# Side-chain replacements in a nanobody against a Trichomonas vaginalis bromo domain-containing protein

Target sequence: MNEIEREFIASLFTKLKAKPTFSILEENEVSSNIPLKVEDISNKISNKQYIGFYDFVLDVRYLFMLHKESVEKDTDKLLIISTLLRWFERKIQKAPHSTKDSIDIVLGKQLHRLNEIEQILSVCSYKSSTSSENTEEVTQDYCDKPYFIQNLIERLSDIAQYEDVIKIFAKYNINILQSNKVSIPFEKIPEECRKDLYNYLYKKIL

Starting nanobody, numbered sequentially along the chain: EVQLVESGGGLVQAGGSLRLSCVASGIDVSRSVMAWYRQPPGNERDWVATIAPRLTFYADSVKGRFTVSRDNAKNTLYLQMNSLEPEDTATYYCWDEDSDIWGQGTLVTVSS

In silico complex, binder last:
């Protein structure tokens, strides 16, 4: 992430925290056991711990999701939190153009390393597990939601997790290492592939 | 289309009172997060007060002196300003947070 992007996220998060209604989140942190704190994001910005712009955006979205879940049925607090999130979403749409290049560059470096590993792994047979149906309770709805699977894939941070996802796609003859970005029509992903992806990602990412 | 029209500004002596109005169209004031801001001459806009349906928030400099309220039947936001000081001299703006629309502003001048 370049200096322009670092200045943008620092300025944006400072403006978000300075909004008067943001105090609702700070109060909610005191009264609730919320695993991601506002200070955690501030510290990551100050310590330059965000590798890409999208990593920052995901943390902020996750923060807001946690606060929405922790707020009971208080419609005023929900309105305030949702309004703050919409403000944030509008501002990130106006992020510097280099934000897109930063994300693509990181994926390109990962893709190159994964291609080297795939060549090694093409010698090894991939075998499916004998336990195939242990995830009935939630998988059908999530498997049919491209947005949800996409968000879990975007949270991959370890090359071993990328390797495992590549193996799952390869089991169904889907090569995701064709370029820096791969766009797969959701309808071309077999239901069994989507179930395998969800089960893996749920256990590893959530 | 969201439109906000402020009124009620004018000249007042220190210690006096004014009530500002913001008539809204294109939004339902009763279900909105709205705010008053002010811009002193030659300075940046400062936050004054925010209202949600049942919650209100105030800047420390106006707490106890200013009251934000609304009339849902008139779709109007109010700012009651009491115990006015010369430092309260500014153009006052109504703002809808979700649409990011500002009114044109109304000038308040507090003389000593």
């Amino acid at each position: 992430m370049n200096e322009i992007e670092r200045e943008f996220i620092a300025s944006l998060f400072t403006k978000l925290k300075a909004k008067p209604t943001f105090s609702i989140l700070e109060e909610n942190e005191v009264s609730s056991n919320i695993p991601l704190k506002v200070e955690d994001i501030s510290n990551k910005i100050s310590n330059k711990q965000y590798i890409g712009f999208y990593d920052f955006v995901l943390d902020v979205r996750y923060l807001f999701m946690l606060h929405k879940e922790s707020v009971e049925k208080d419609t005023d607090k929900l309105l305030i939190i949702s309004t703050l999130l919409r403000w944030f979403e509008r501002k990130i749409q106006k992020a510097p153009h280099s934000t897109k290049d930063s994300i693509d560059i990181v994926l390109g470096k990962q893709l190159h390393r994964l291609n080297e590993i795939e060549q090694i792994l093409s010698v090894c047979s991939y075998k499916s597990s004998t336990s195939s149906e242990n995830t009935e309770e939630v998988t059908q709805d999530y498997c049919d939601k491209p947005y949800f699977i996409q968000n879990l894939i975007e949270r991959l941070s370890d090359i071993a997790q990328y390797e495992d996802v590549i193996k799952i796609f390869a089991k169904y003859n889907i090569n995701i290492l064709q370029s820096n970005k791969v766009s797969i029509p959701f309808e071309k992903i077999p239901e069994e592939c989507r179930k395998d992806l969800y089960n893996y990602l749920y256990k590893k990412i959530l | 289309e969201v439109q906000l029209v402020e009124s009620g500004g004018g000249l007042v002596q220190a210690g006096g009172s004014l009530r500002l109005s913001c008539v809204a169209s294109g939004i339902d004031v009763s279900r909105s997060v709205m705010a008053w801001y002010r811009q002193p001459p030659g300075n940046e806009r400062d936050w004054v007060a925010t209202i949600a349906p049942r919650l209100t928030f105030y800047a420390d400099s106006v707490k106890g002196r200013f009251t934000v309220s609304r009339d849902n039947a008139k779709n109007t936001l109010y700012l009651q300003m009491n115990s006015l000081e010369p430092e309260d001299t500014a153009t006052y703006y109504c703002w809808d947070e979700d649409s990011d629309i500002w009114g044109q502003g109304t000038l308040v001048t507090v003389s000593s």

All structures and changes in binding described here are predicted, not measured.

## Round 1: Val33 to Thr and Leu55 to Phe

Judged against the starting design, Val33 to Thr with Leu55 to Phe confers diminished predicted binding. The binder's Val33, in CDR1, packs against target Leu79 and Ile80, while its Leu55, in CDR2, rests on target Asp76. The variant cannot be placed reliably, and this round cannot separate the two replacements.

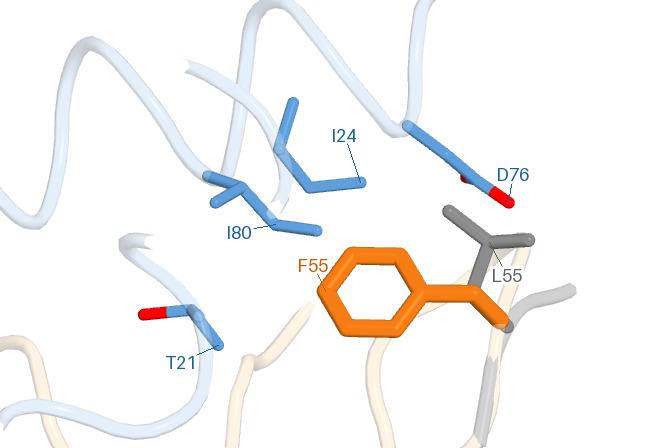
Leu55 to Phe overlaid on the earlier pose, with the old side chain gray, the new one orange, and target Thr21, Ile24, Asp76 and Ile80 blue. Throughout, dashed lines are the polar contacts of just the one model drawn; the text counts only contacts that most of the models share.

## Round 2: Ala52 to Gly

The Ala52 to Gly variant is predicted to lose much of its affinity. Ala52, in CDR2, sets its methyl group against target Ile80. Glycine removes that group and frees the backbone, either of which might explain why no dependable pose emerges.

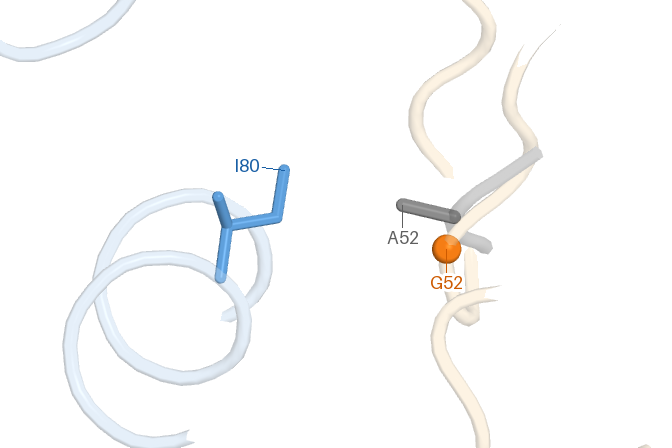
Ala52 to Gly beside target Ile80.

## Round 3: Ala52 to Trp

One would expect the Ala52 to Trp variant to bind far more weakly than its parent, still the starting design. Its pose is again uncertain. Since both shrinking and greatly enlarging this side chain are costly, the space beside target Ile80 probably suits something small and nonpolar.

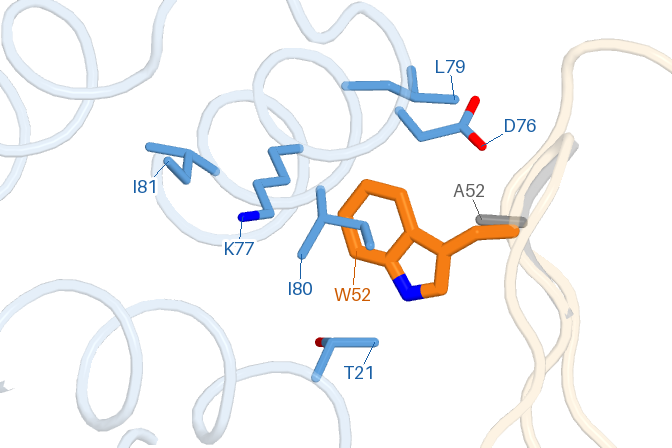
Ala52 to Trp overlaid on the earlier pose, near target Asp76, Leu79 and Ile80.

## Round 4: Glu97 to Asp and Asp98 to Thr

With Glu97 to Asp and Asp98 to Thr, the modelled binder engages the target less strongly than the parent does. In the parent's CDR3, Glu97 forms a salt bridge with target Lys19 and lies against Thr83, and Asp98 pairs with target Arg86. Both make backbone hydrogen bonds with target Arg90. Shortening one acid and neutralizing the other may disrupt this network, though the new geometry is unresolved.

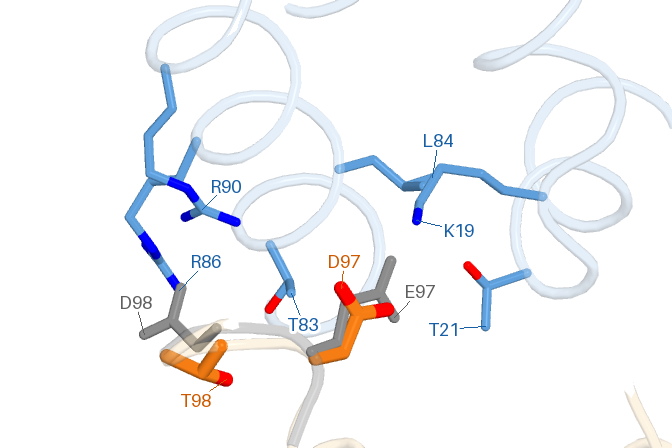
Glu97 to Asp and Asp98 to Thr overlaid on the earlier pose, with target Lys19, Thr83, Arg86 and Arg90.

## Round 5: Ser32 to Ala and Val33 to Phe

Against this target, Ser32 to Ala with Val33 to Phe makes for a much worse predicted binder. The binder's Ser32 only grazes target Leu79, whereas Val33 sits directly on Leu79 and Ile80. A phenyl ring could crowd that helix, but with two changes and no trustworthy pose, the cause remains open.

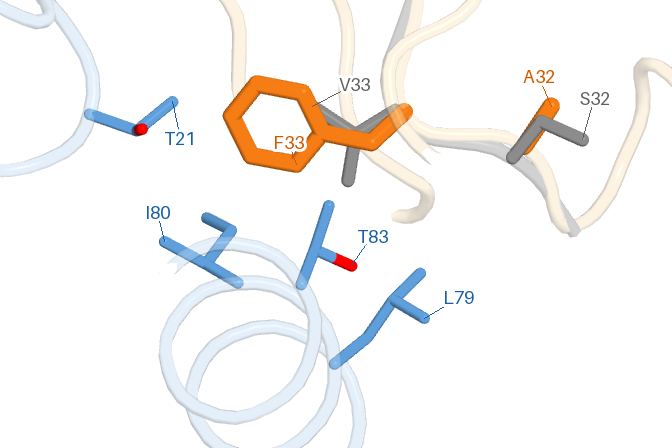
Ser32 to Ala and Val33 to Phe overlaid on the earlier pose, near target Leu79, Ile80 and Thr83.

## Round 6: Glu97 to Met

Swapping Glu97 to Met is expected to leave the binder much weaker. No convincing complex is obtained. Methionine offers similar reach but cannot form a salt bridge with target Lys19, suggesting that length alone is insufficient.

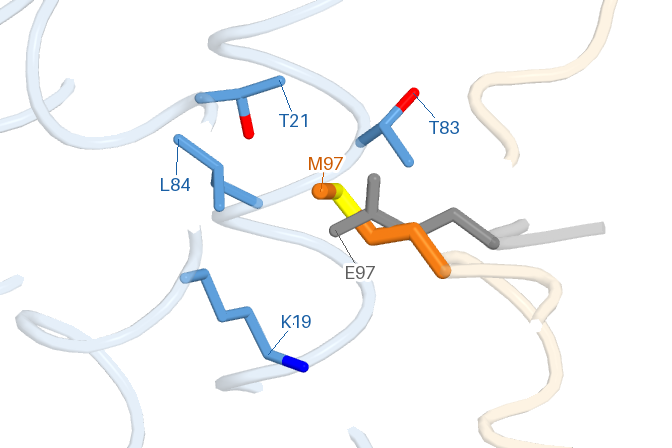
Glu97 to Met among target Lys19, Thr21, Thr83 and Leu84.

## Round 7: Glu97 to Asn

Judged against the parent, Glu97 to Asn confers greatly diminished predicted binding. Asparagine is polar, but it lacks both the charge and the reach that glutamate brings to target Lys19. This variant also has no settled pose.

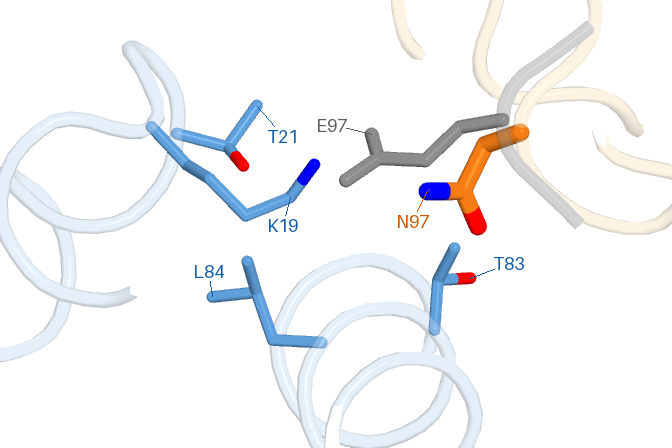
Glu97 to Asn overlaid on the earlier pose, near target Lys19 and Thr83.

## Round 8: Asp100 to Glu

The Asp100 to Glu variant gains substantially in predicted affinity and becomes the parent. Asp100, in CDR3, scarcely reaches target Arg90. Glutamate lies along Arg90 and forms salt bridges with both it and Lys91, so one extra methylene apparently brings the charge within range. The binder's Asp98 also gains a salt bridge to Arg90 while losing its packing on Arg86, and its Leu55 now touches target Ile80.

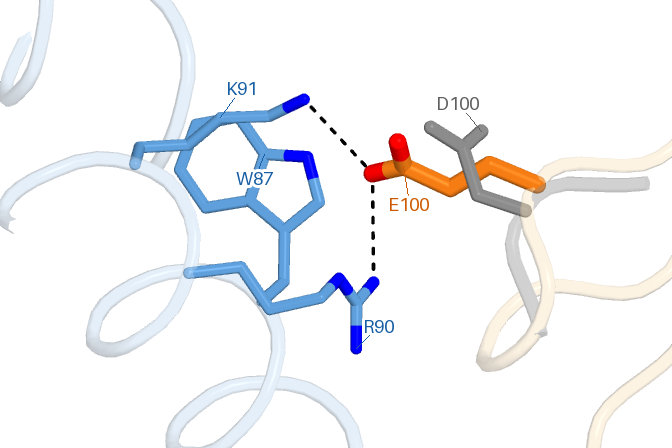
Asp100 to Glu beside target Trp87, Arg90 and Lys91.

## Round 9: Leu55 to Tyr

One would expect the Leu55 to Tyr variant to bind about as tightly as the parent, which is retained. The ring keeps leucine's contacts with target Asp76 and Ile80 and adds Ile24 and Lys77. The binder's Arg54 gains a salt bridge to target Asp74, and its Phe57 reaches target Pro20. However, its Val33 leaves Leu79 and Ile80, and Phe57 leaves Ile80, so gains and losses may cancel.

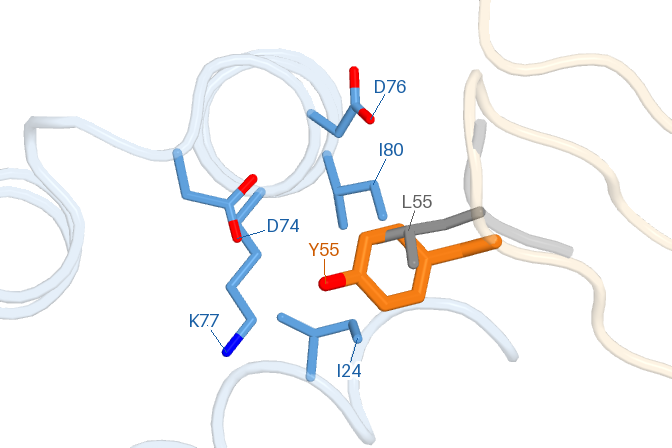
Leu55 to Tyr among target Ile24, Asp76, Lys77 and Ile80.

## Round 10: Val33 to Ile and Asp98 to Ser

With Val33 to Ile and Asp98 to Ser, the modelled binder engages the target less strongly than the parent does. Isoleucine covers the same target residues as valine does in this parent: Leu79, Ile80 and Thr83. Serine gives up the salt bridges to target Arg86 and Arg90, and the binder's Glu97 and Glu100 each lose a contact with Arg90. The missing charge is the likelier cause, although neither replacement is tested alone.

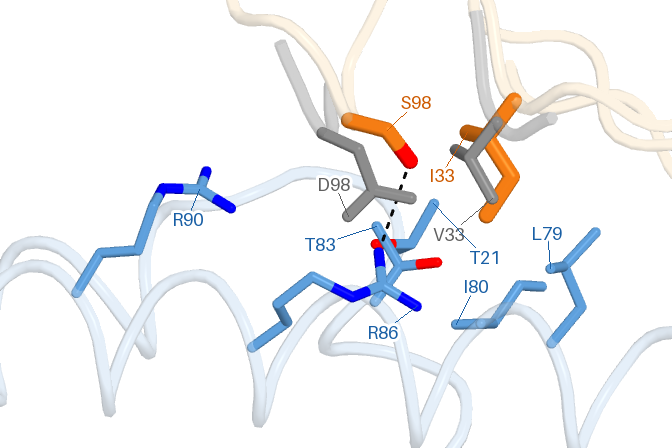
Val33 to Ile and Asp98 to Ser, with target Leu79, Ile80, Thr83, Arg86 and Arg90.

## Round 11: Leu55 to Phe

On its own, Leu55 to Phe makes for a better predicted binder and is carried forward alongside Glu100. The ring extends leucine's packing on target Asp76 and Ile80 to Ile24 and Lys77. Neighboring contacts shift much as they do with tyrosine, so the contacts do not explain why phenylalanine fares better. The result casts suspicion on Thr33 in round 1, though that parent was different.

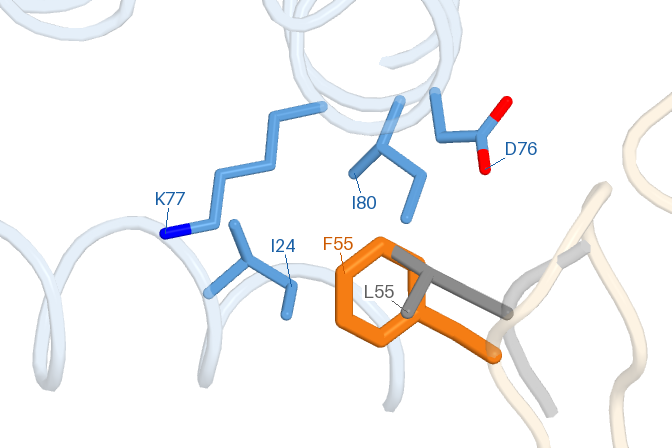
Leu55 to Phe among target Ile24, Asp76, Lys77 and Ile80.

## Round 12: Glu97 to Gln

Swapping Glu97 to Gln is expected to leave the binder far weaker than its parent. Glutamine preserves nearly the whole shape of glutamate, yet yields no reliable pose. Together with methionine and asparagine, it points to a need for negative charge opposite target Lys19.

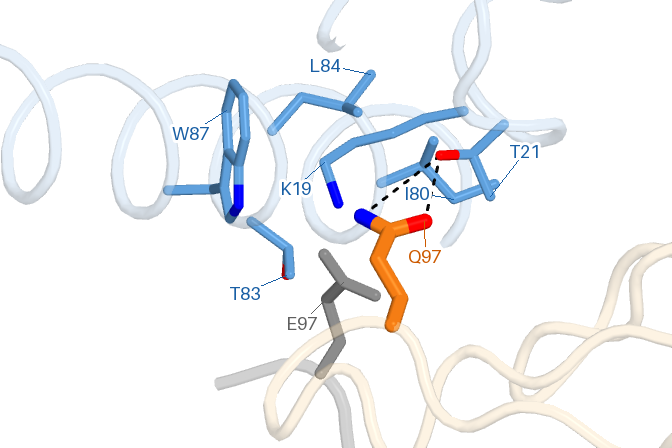
Glu97 to Gln near target Lys19, Thr83 and Trp87.

## Round 13: Phe55 to Arg

Judged against the parent, Phe55 to Arg confers diminished predicted binding. Arginine makes salt bridges with target Asp74 and Asp76, but loses the ring's contact with Ile80 and puts a positive charge near Lys77. The binder's Arg54 also loses its own salt bridge to Asp76. The new ion pairs seem to compete with an existing one, at the cost of nonpolar packing.

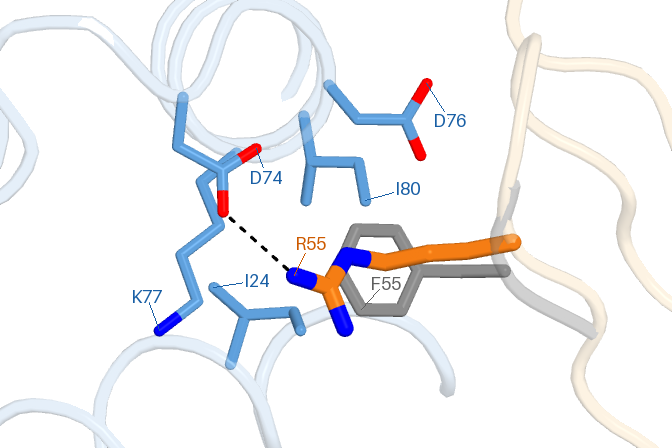
Phe55 to Arg with target Ile24, Asp74, Asp76, Lys77 and Ile80.

## Round 14: Phe57 to Thr

The Phe57 to Thr variant loses predicted affinity. In the parent's CDR2, Phe57 spans target Pro20, Thr21 and Ile24, whereas threonine reaches only Pro20. The binder's Phe55 picks up target Thr21 but lets go of Asp76 and Lys77. A small side chain probably leaves too much of this surface uncovered.

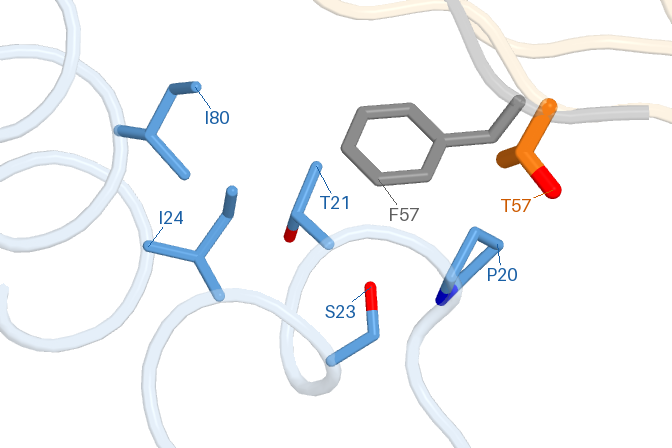
Phe57 to Thr beside target Pro20, Thr21 and Ile24.

## Round 15: Glu97 to Asp and Glu100 to Gln

One would expect a variant combining Glu97 to Asp and Glu100 to Gln to bind far more weakly than the parent. The first shortens the acid facing target Lys19, and the second removes the charge facing target Arg90 and Lys91. Either could be responsible, and the pose is too uncertain to distinguish them.

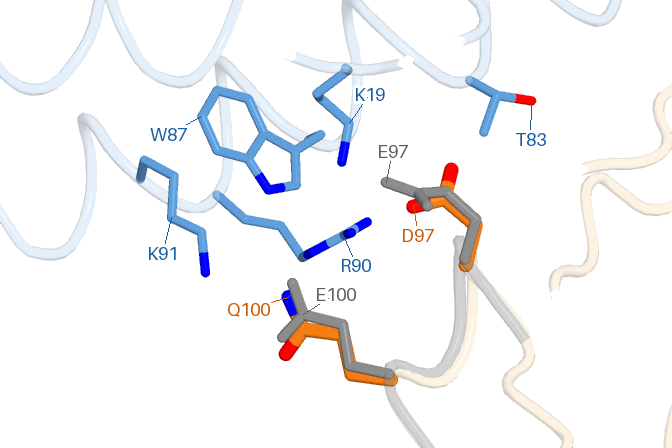
Glu97 to Asp and Glu100 to Gln overlaid on the earlier pose, with target Lys19, Arg90 and Lys91.

## Round 16: Pro53 to Gly and Phe57 to Trp

With Pro53 to Gly and Phe57 to Trp, the modelled binder engages the target more strongly than the parent does, and both replacements are kept. Tryptophan retains the packing on target Pro20, Thr21 and Ile24, adds Ile80, and hydrogen-bonds to Ser23 and the Pro20 backbone. Glycine surrenders most of proline's contact with target Asp76 and Leu79, while the binder's Val33 regains Leu79 and its Arg54 regains a backbone hydrogen bond with Asp76. The indole is a plausible source of the gain, but a more flexible CDR2 may also contribute.

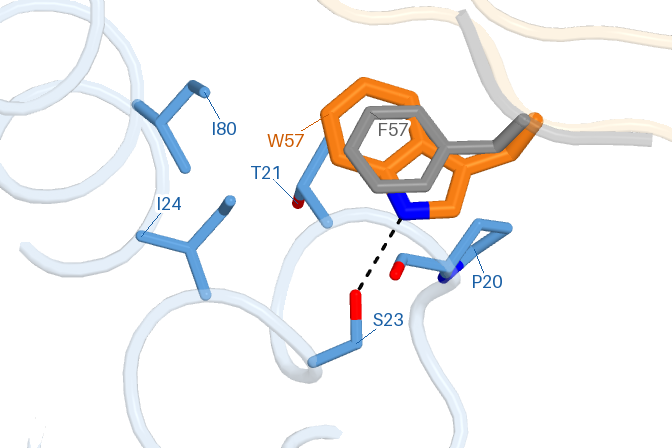
Phe57 to Trp among target Pro20, Thr21, Ser23, Ile24 and Ile80.

## Round 17: Phe55 to Tyr

Phe55 to Tyr makes for an essentially unchanged predicted binder, and the parent stands. Both rings contact target Ile24, Asp76, Lys77 and Ile80, and the hydroxyl finds no hydrogen-bond partner on the target. The binder's Arg54 is no longer close to the like charge of Lys77, without evident benefit.

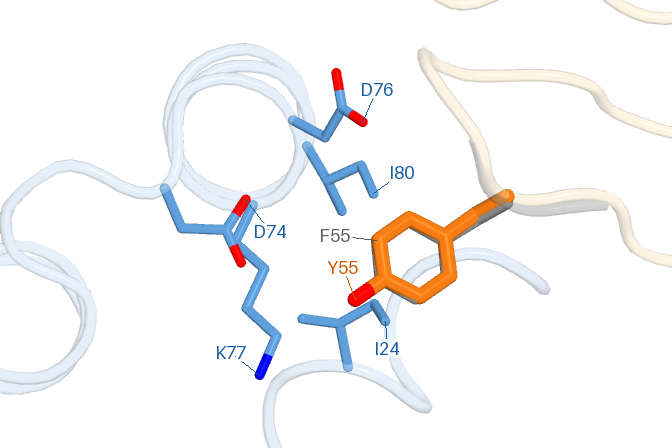
Phe55 to Tyr with target Ile24, Asp76, Lys77 and Ile80.

## The resulting design

The best design carries Gly53, Phe55, Trp57 and Glu100. Its interface is modelled with confidence, and it is predicted to bind far better than the starting nanobody.

Final sequence: EVQLVESGGGLVQAGGSLRLSCVASGIDVSRSVMAWYRQPPGNERDWVATIAGRFTWYADSVKGRFTVSRDNAKNTLYLQMNSLEPEDTATYYCWDEDSEIWGQGTLVTVSS

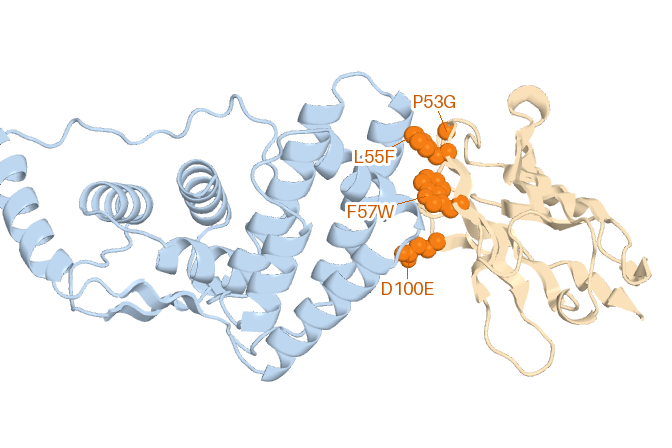
The whole final complex, with the target pale blue, the binder pale orange and the side chains that differ from the start as orange spheres.

## What this target wants from a binder

The predictions favor an acidic CDR3 facing the target's basic residues: Glu97 opposite Lys19, Asp98 opposite Arg86 and Arg90, and Glu100 opposite Arg90 and Lys91. Charge appears essential at binder position 97, and reach matters at 100.

They also favor aromatic cover from CDR2, with Phe or Tyr at 55 over target Ile24, Lys77 and Ile80, and Trp at 57, tested only together with Gly53, along target Pro20 to Ile24. The binder's compact Ala52 and Val33 fit against target Ile80 and Leu79, respectively. Its Arg54 pairs with target Asp74 and Asp76, and its framework Trp47 rests on target Pro20, though neither is varied.

The changes to avoid, on these predictions, are neutral residues at binder position 97, glycine or great bulk at 52, arginine at 55 and a small side chain at 57. Replacing Val33 or Asp98 also looks unpromising, but that evidence comes only from paired replacements.